The target is a Bet v I/major latex protein domain-containing protein from Petrosaviidae. Its binding site comprises the N-terminal strand and neighbouring strands, loops and helices, including the C-terminal helix.

Target sequence: MPRRIEAQTRVNVEVELLWRTFAEEYSVSWPKVNPEIVTNVEILQGDGGLGSLILLQFKPGGPTVAYQKTKIVECDKEKHQLGLQVLEGGHLSNGFTKYETYFKLTPLDDSNTLVDVAVECEPLMSPEEENQEAGEEELKAKTTNFPLLFFERLEAYLNKHAAAG

Starting minibinder, 70 residues: NKRRYRYKAIFTVPLRLYKDEESLRKIARKDIEYILGYGPNLDMDKADIRYEIDEKRKTLTIFVELESEQ

The binder's first strand pairs with the target's N-terminal strand, and its helix lies alongside. All structures and effects are computed rather than measured, with each outcome drawn from a comparison of predicted interfaces. Each mutant is made from, and compared with, the best design so far, called the working design.

I35K places a lysine in the binder's helix, where I35 packs against target R3, I5 and C121. Carrying I35K, the binder is predicted to bind far worse than the working design. No reliable pose emerges, probably because a largely nonpolar patch cannot accommodate the charge.

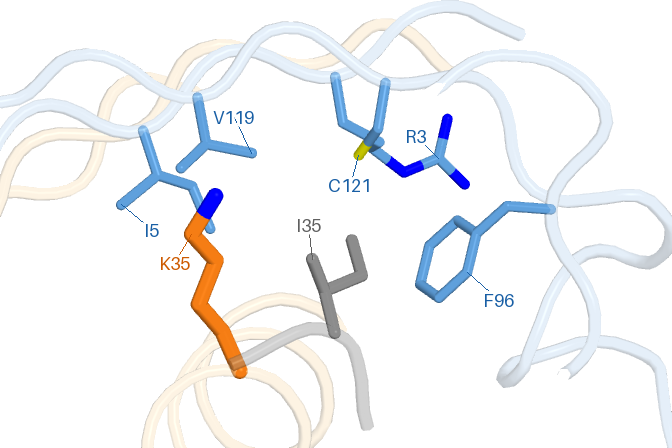
I35K near target R3, I5 and C121, with the old side chain gray, the new one orange and target residues blue. These views use one predicted model apiece and draw its polar contacts as dashes; only those that persist from model to model count as bonds in the text.

R3K and I35E combine an acid at that position with a change on the first strand, where binder R3 forms salt bridges with target E152 and E155 and hydrogen-bonds to the backbone of target R10. What the pair produces is much weaker predicted binding. The binder again cannot be placed with confidence. Since R3K preserves the charge, burial of glutamate is the likelier cause, although neither mutation is isolated.

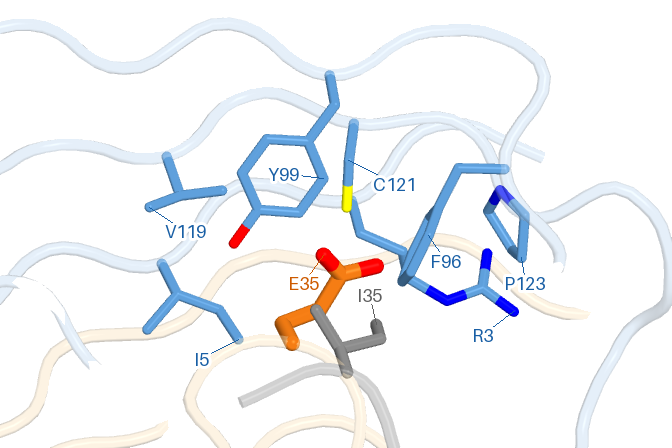
I35E beside target R3, I5, V119 and C121.

R3E and Y7R reverse the charge facing target E152 and E155 and replace a strand tyrosine that rests on target A7 and F146. For this mutant, we expect binding to be far weaker than the working design's. Its pose is uncertain; repulsion from the glutamates and loss of aromatic packing could both contribute.

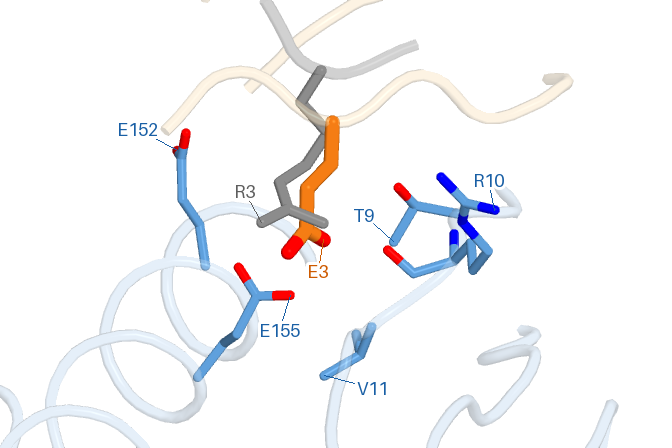
R3E beside target R10, E152 and E155.

R4I and K30R alter a strand residue whose backbone bonds to target T9 and a helix residue that touches target Q132. The binder with both is predicted to outbind the working design, and takes its place. Binder I4 keeps the backbone bond, while R30 hydrogen-bonds to the backbone of target N131 and A134 and lies against N131 and L139. Arginine's reach or isoleucine's preference for strands may be responsible.

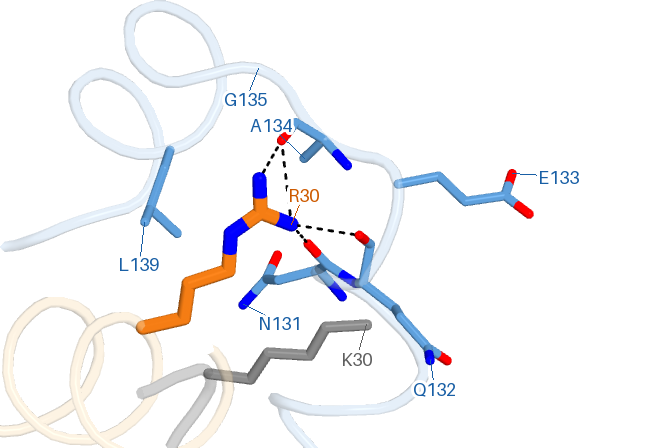
K30R with target N131, Q132, A134 and L139.

Y7R, now made alone, removes the ring that lies against target A7 and F146. The predicted outcome is a large loss of affinity. No dependable pose is found, suggesting that this nonpolar surface suits a ring much better than a charge. Y7R could therefore account for the R3E/Y7R result by itself.

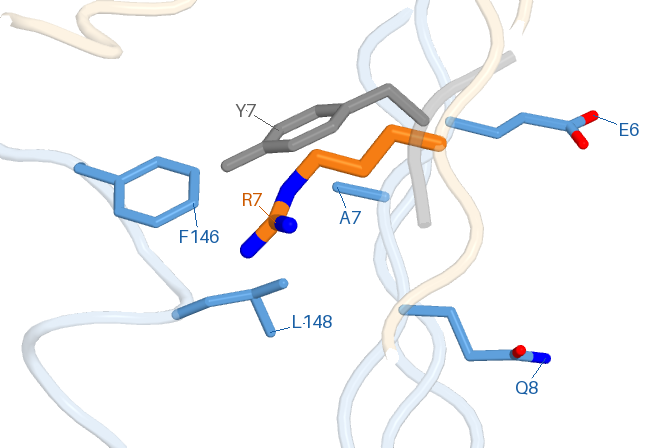
Y7R near target A7, F146 and L148.

K26E reverses the charge of a helix residue that only grazes target Q132. Once it is made, the binder is expected to grip about as tightly as the working design, and the mutation is not kept. Binder E26 sits near the like-charged target E136, apparently at little cost on the rim of the interface.

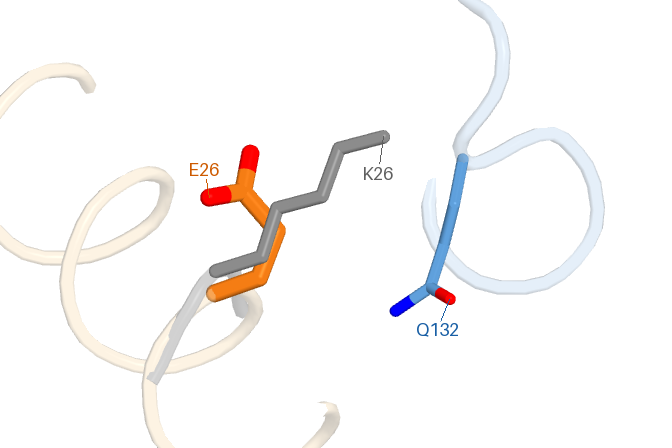
K26E beside target Q132.

R30K and I35N remove the arginine bonded to target N131 and A134 and the isoleucine nestled among target R3, I5, F96, V119 and C121. Carrying both, the binder is predicted to bind worse than the working design. Binder K30 bonds to the backbone of target E130 instead, and N35 retains packing only against target I5 and V119. Poorer filling of the nonpolar patch would fit the other mutants at position 35, though R30K may contribute.

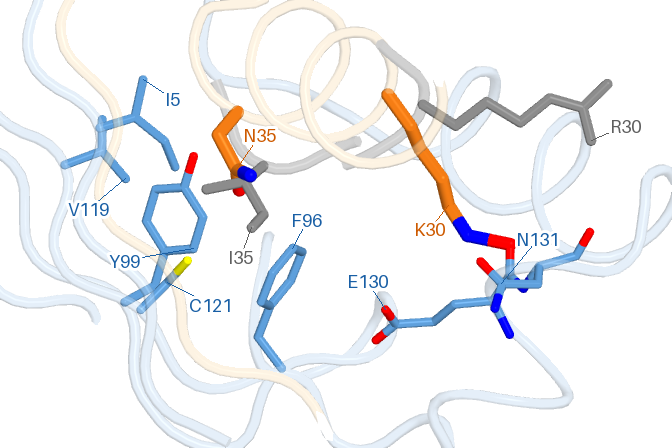
I35N and R30K with target I5, V119, E130 and N131.

R30L replaces the same arginine, which also leans on target L139, with a nonpolar side chain. What it produces is essentially unaltered predicted binding, and R30 stays. The leucine touches target N131 without hydrogen bonding, while binder Y34 takes up contact with target L139. The arginine's hydrogen bonds thus appear dispensable.

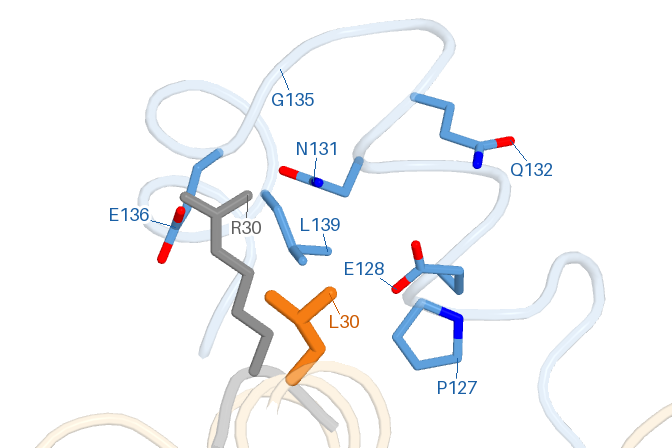
R30L near target N131, E136 and L139.

K8L and E33L change a strand residue paired through its backbone with target E6 and a helix residue that skims target L139 and T143. For this mutant, we expect binding on par with the working design's, and neither mutation is retained. The backbone pairing persists, and the leucines pack against target E6 and L139 respectively. Extra nonpolar contact here seems to add little.

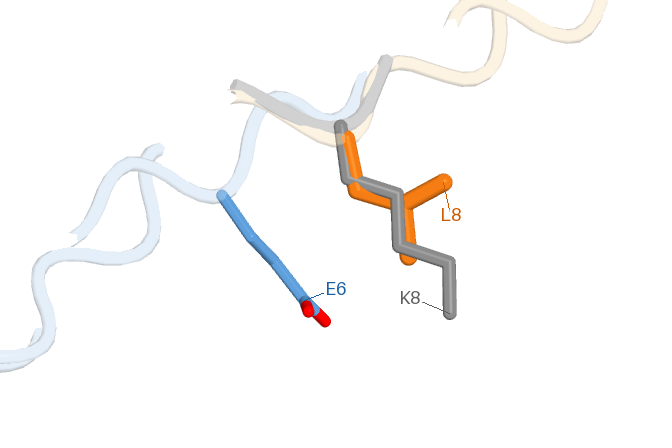
K8L beside target E6.

I10V shortens a strand residue whose backbone pairs with target R4. The binder with I10V is predicted to match the working design, which keeps I10. The pairing is unchanged, as is plausible for an exchange between two β-branched, strand-favoring residues.

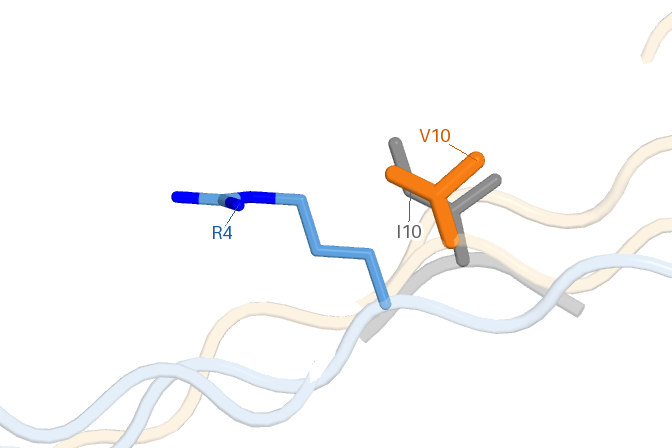
I10V beside target R4.

A9I enlarges a small strand residue that sits against target I5. The predicted outcome is a loss of affinity. The isoleucine still touches target I5, but binder Y5 loses target F146, and binder R30 loses its bonds to the target backbone. The added bulk may nudge neighbouring contacts out of place.

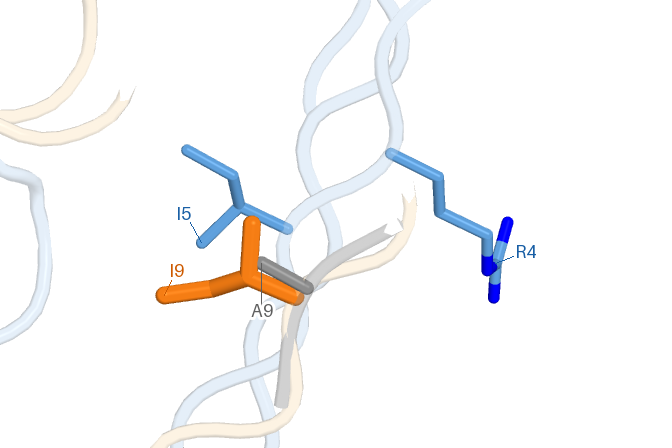
A9I with target R4 and I5.

F11I replaces a strand phenylalanine that contacts target R3 and I5. Once it is made, the binder is expected to grip more tightly, and this mutant becomes the working design. Binder I11 keeps both contacts, and the adjacent T12 gains backbone pairing with target P2, although binder Y5 and Y7 lose target F146. The smaller side chain may let the strands pair further toward the target's N-terminus.

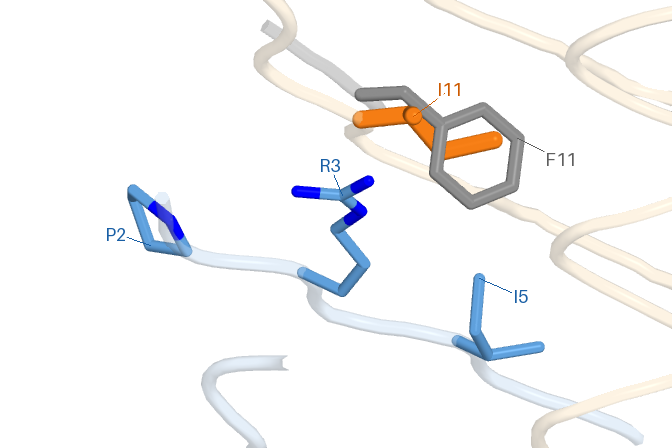
F11I with target P2, R3 and I5.

Y5I and R25K change a strand tyrosine, which touches target T9 and L148 and hydrogen-bonds to E152, and a helix arginine with no lasting target contact. Carrying both, the binder is predicted to bind better than the working design, and both are carried forward. Binder I5 keeps only the L148 contact, K25 remains uninvolved, and binder Y38 gains target L149. A snugger fit against the target's C-terminal helix is plausible, but the two mutations are not tested separately.

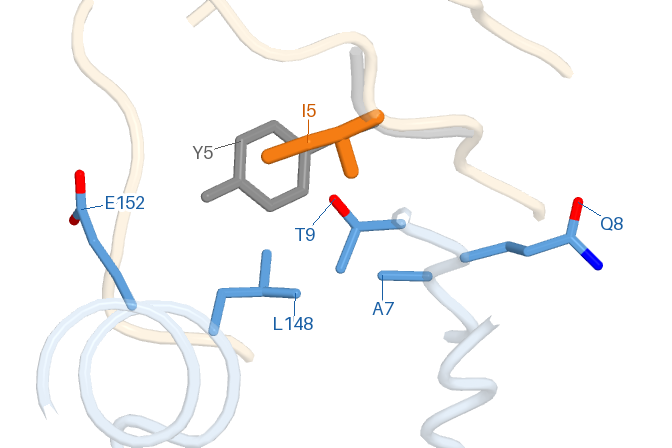
Y5I near target T9, L148 and E152.

D31L removes the helix aspartate that forms a salt bridge with target R3. What it produces is much weaker computed binding. The leucine lies against target R3 and E130, and binder T12 loses its pairing with target P2. The target arginine probably needs a countercharge, which packing cannot supply.

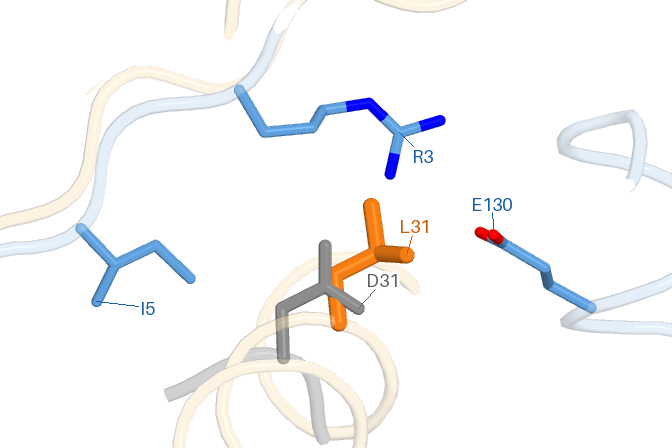
D31L with target R3, I5 and E130.

R6L and Y7F alter adjacent strand residues, the first paired with the backbone of target Q8 and the second resting on target A7 and L148. For this mutant, we expect far weaker binding than the working design's. Binder F7 preserves the ring contacts, but L6 loses the backbone bond and Y38 loses target L149. Looser strand pairing may contribute, though these changes do not fully explain so large a drop or show which mutation causes it.

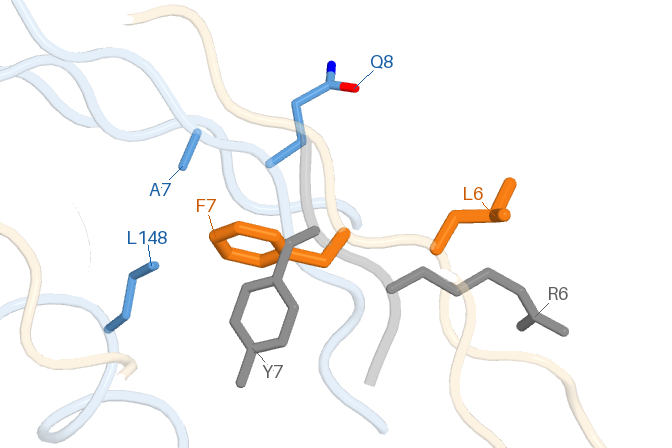
Y7F and R6L with target A7, Q8 and L148.

V13H puts a larger, polar residue where the strand only brushes target M1 and R3. The binder with V13H is predicted to underperform the working design. The histidine hydrogen-bonds to target N131, but binder T12 loses its bond to target R3 and binder T59 loses target M1. The new bond seems to come at the expense of the fit around the target's N-terminus.

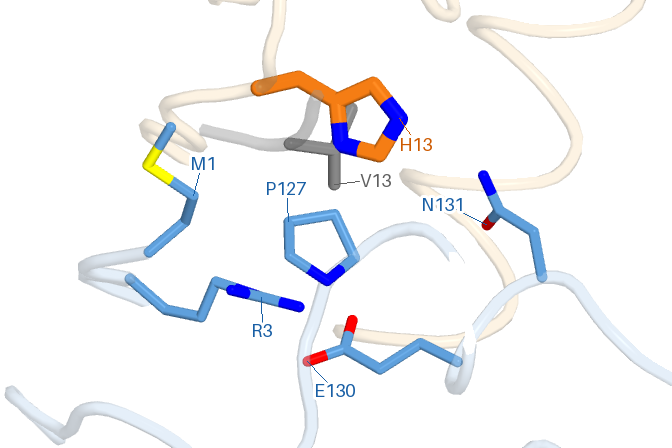
V13H near target M1, R3 and N131.

I4L and P14R change a strand residue in faint contact with target Q8, T9 and R10 and a proline lying against target M1 and E130. The predicted outcome is no appreciable change in affinity, so neither is adopted. Binder L4 makes a backbone bond to target T9, and R14 keeps target M1 while adding a salt bridge to E129. That bridge may be too exposed to solvent to matter.

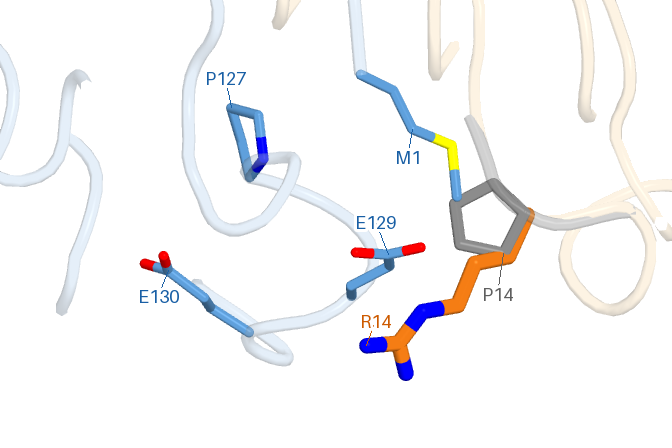
P14R with target M1, E129 and E130.

I10D and T12W replace the residue paired with target R4 and the threonine that engages target M1, P2 and R3. Once both are made, the binder is expected to grip far more loosely than the working design. The pose shifts: binder D10 now pairs with target P2, W12 contacts target M1 and N131, and the bonds to target Q8 and E155 disappear. Aspartate's low strand propensity, tryptophan's bulk or both may push the strands out of register.

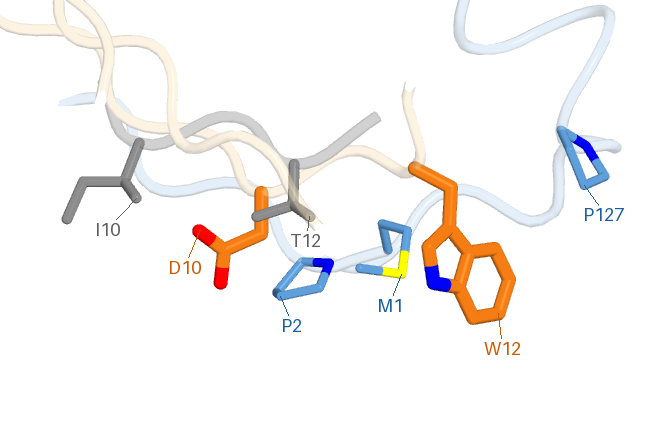
T12W and I10D with target M1, P2 and P127.

The best design overall carries R4I, Y5I, F11I, R25K and K30R. Its interface is modelled with confidence, and it is predicted to bind far better than the starting design.

Final sequence: NKRIIRYKAIITVPLRLYKDEESLKKIARRDIEYILGYGPNLDMDKADIRYEIDEKRKTLTIFVELESEQ

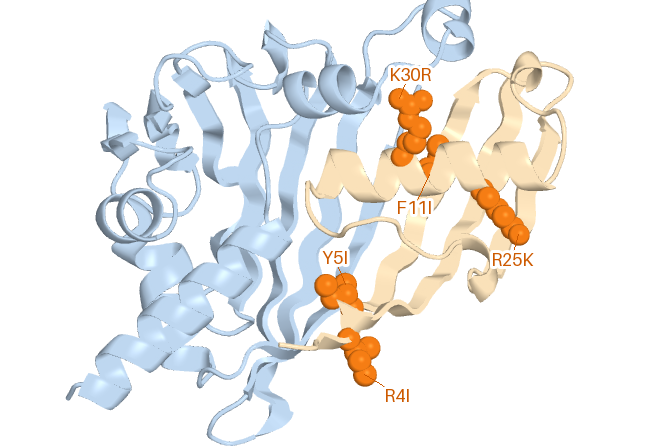
The final complex, with the target pale blue, the binder pale orange and side chains that differ from the start as orange spheres.

The predictions favor a binder strand held in register, with positions 6, 8, 10 and 12 paired to the backbone of target Q8, E6, R4 and P2. Between them, Y7 covers target A7 and L148, while alanine at 9 and isoleucine at 11 suit target I5 better than the bulkier alternatives tried. Isoleucine at 5 fits against target L148, and binder R3 meets target E155, although neither is tested alone. On the binder's helix, the predictions favor a nonpolar residue at 35, against target I5, V119 and C121, and an acid at 31 opposite target R3.

Binder positions 4, 8, 14, 26, 30 and 33 tolerate some variation, as does 10 when valine is used, and extra contacts alone do not ensure tighter predicted binding. The changes to avoid are charged or polar residues at 35, arginine at 7, leucine at 31, added bulk at 9, histidine at 13, and combinations that disturb the strand pairing.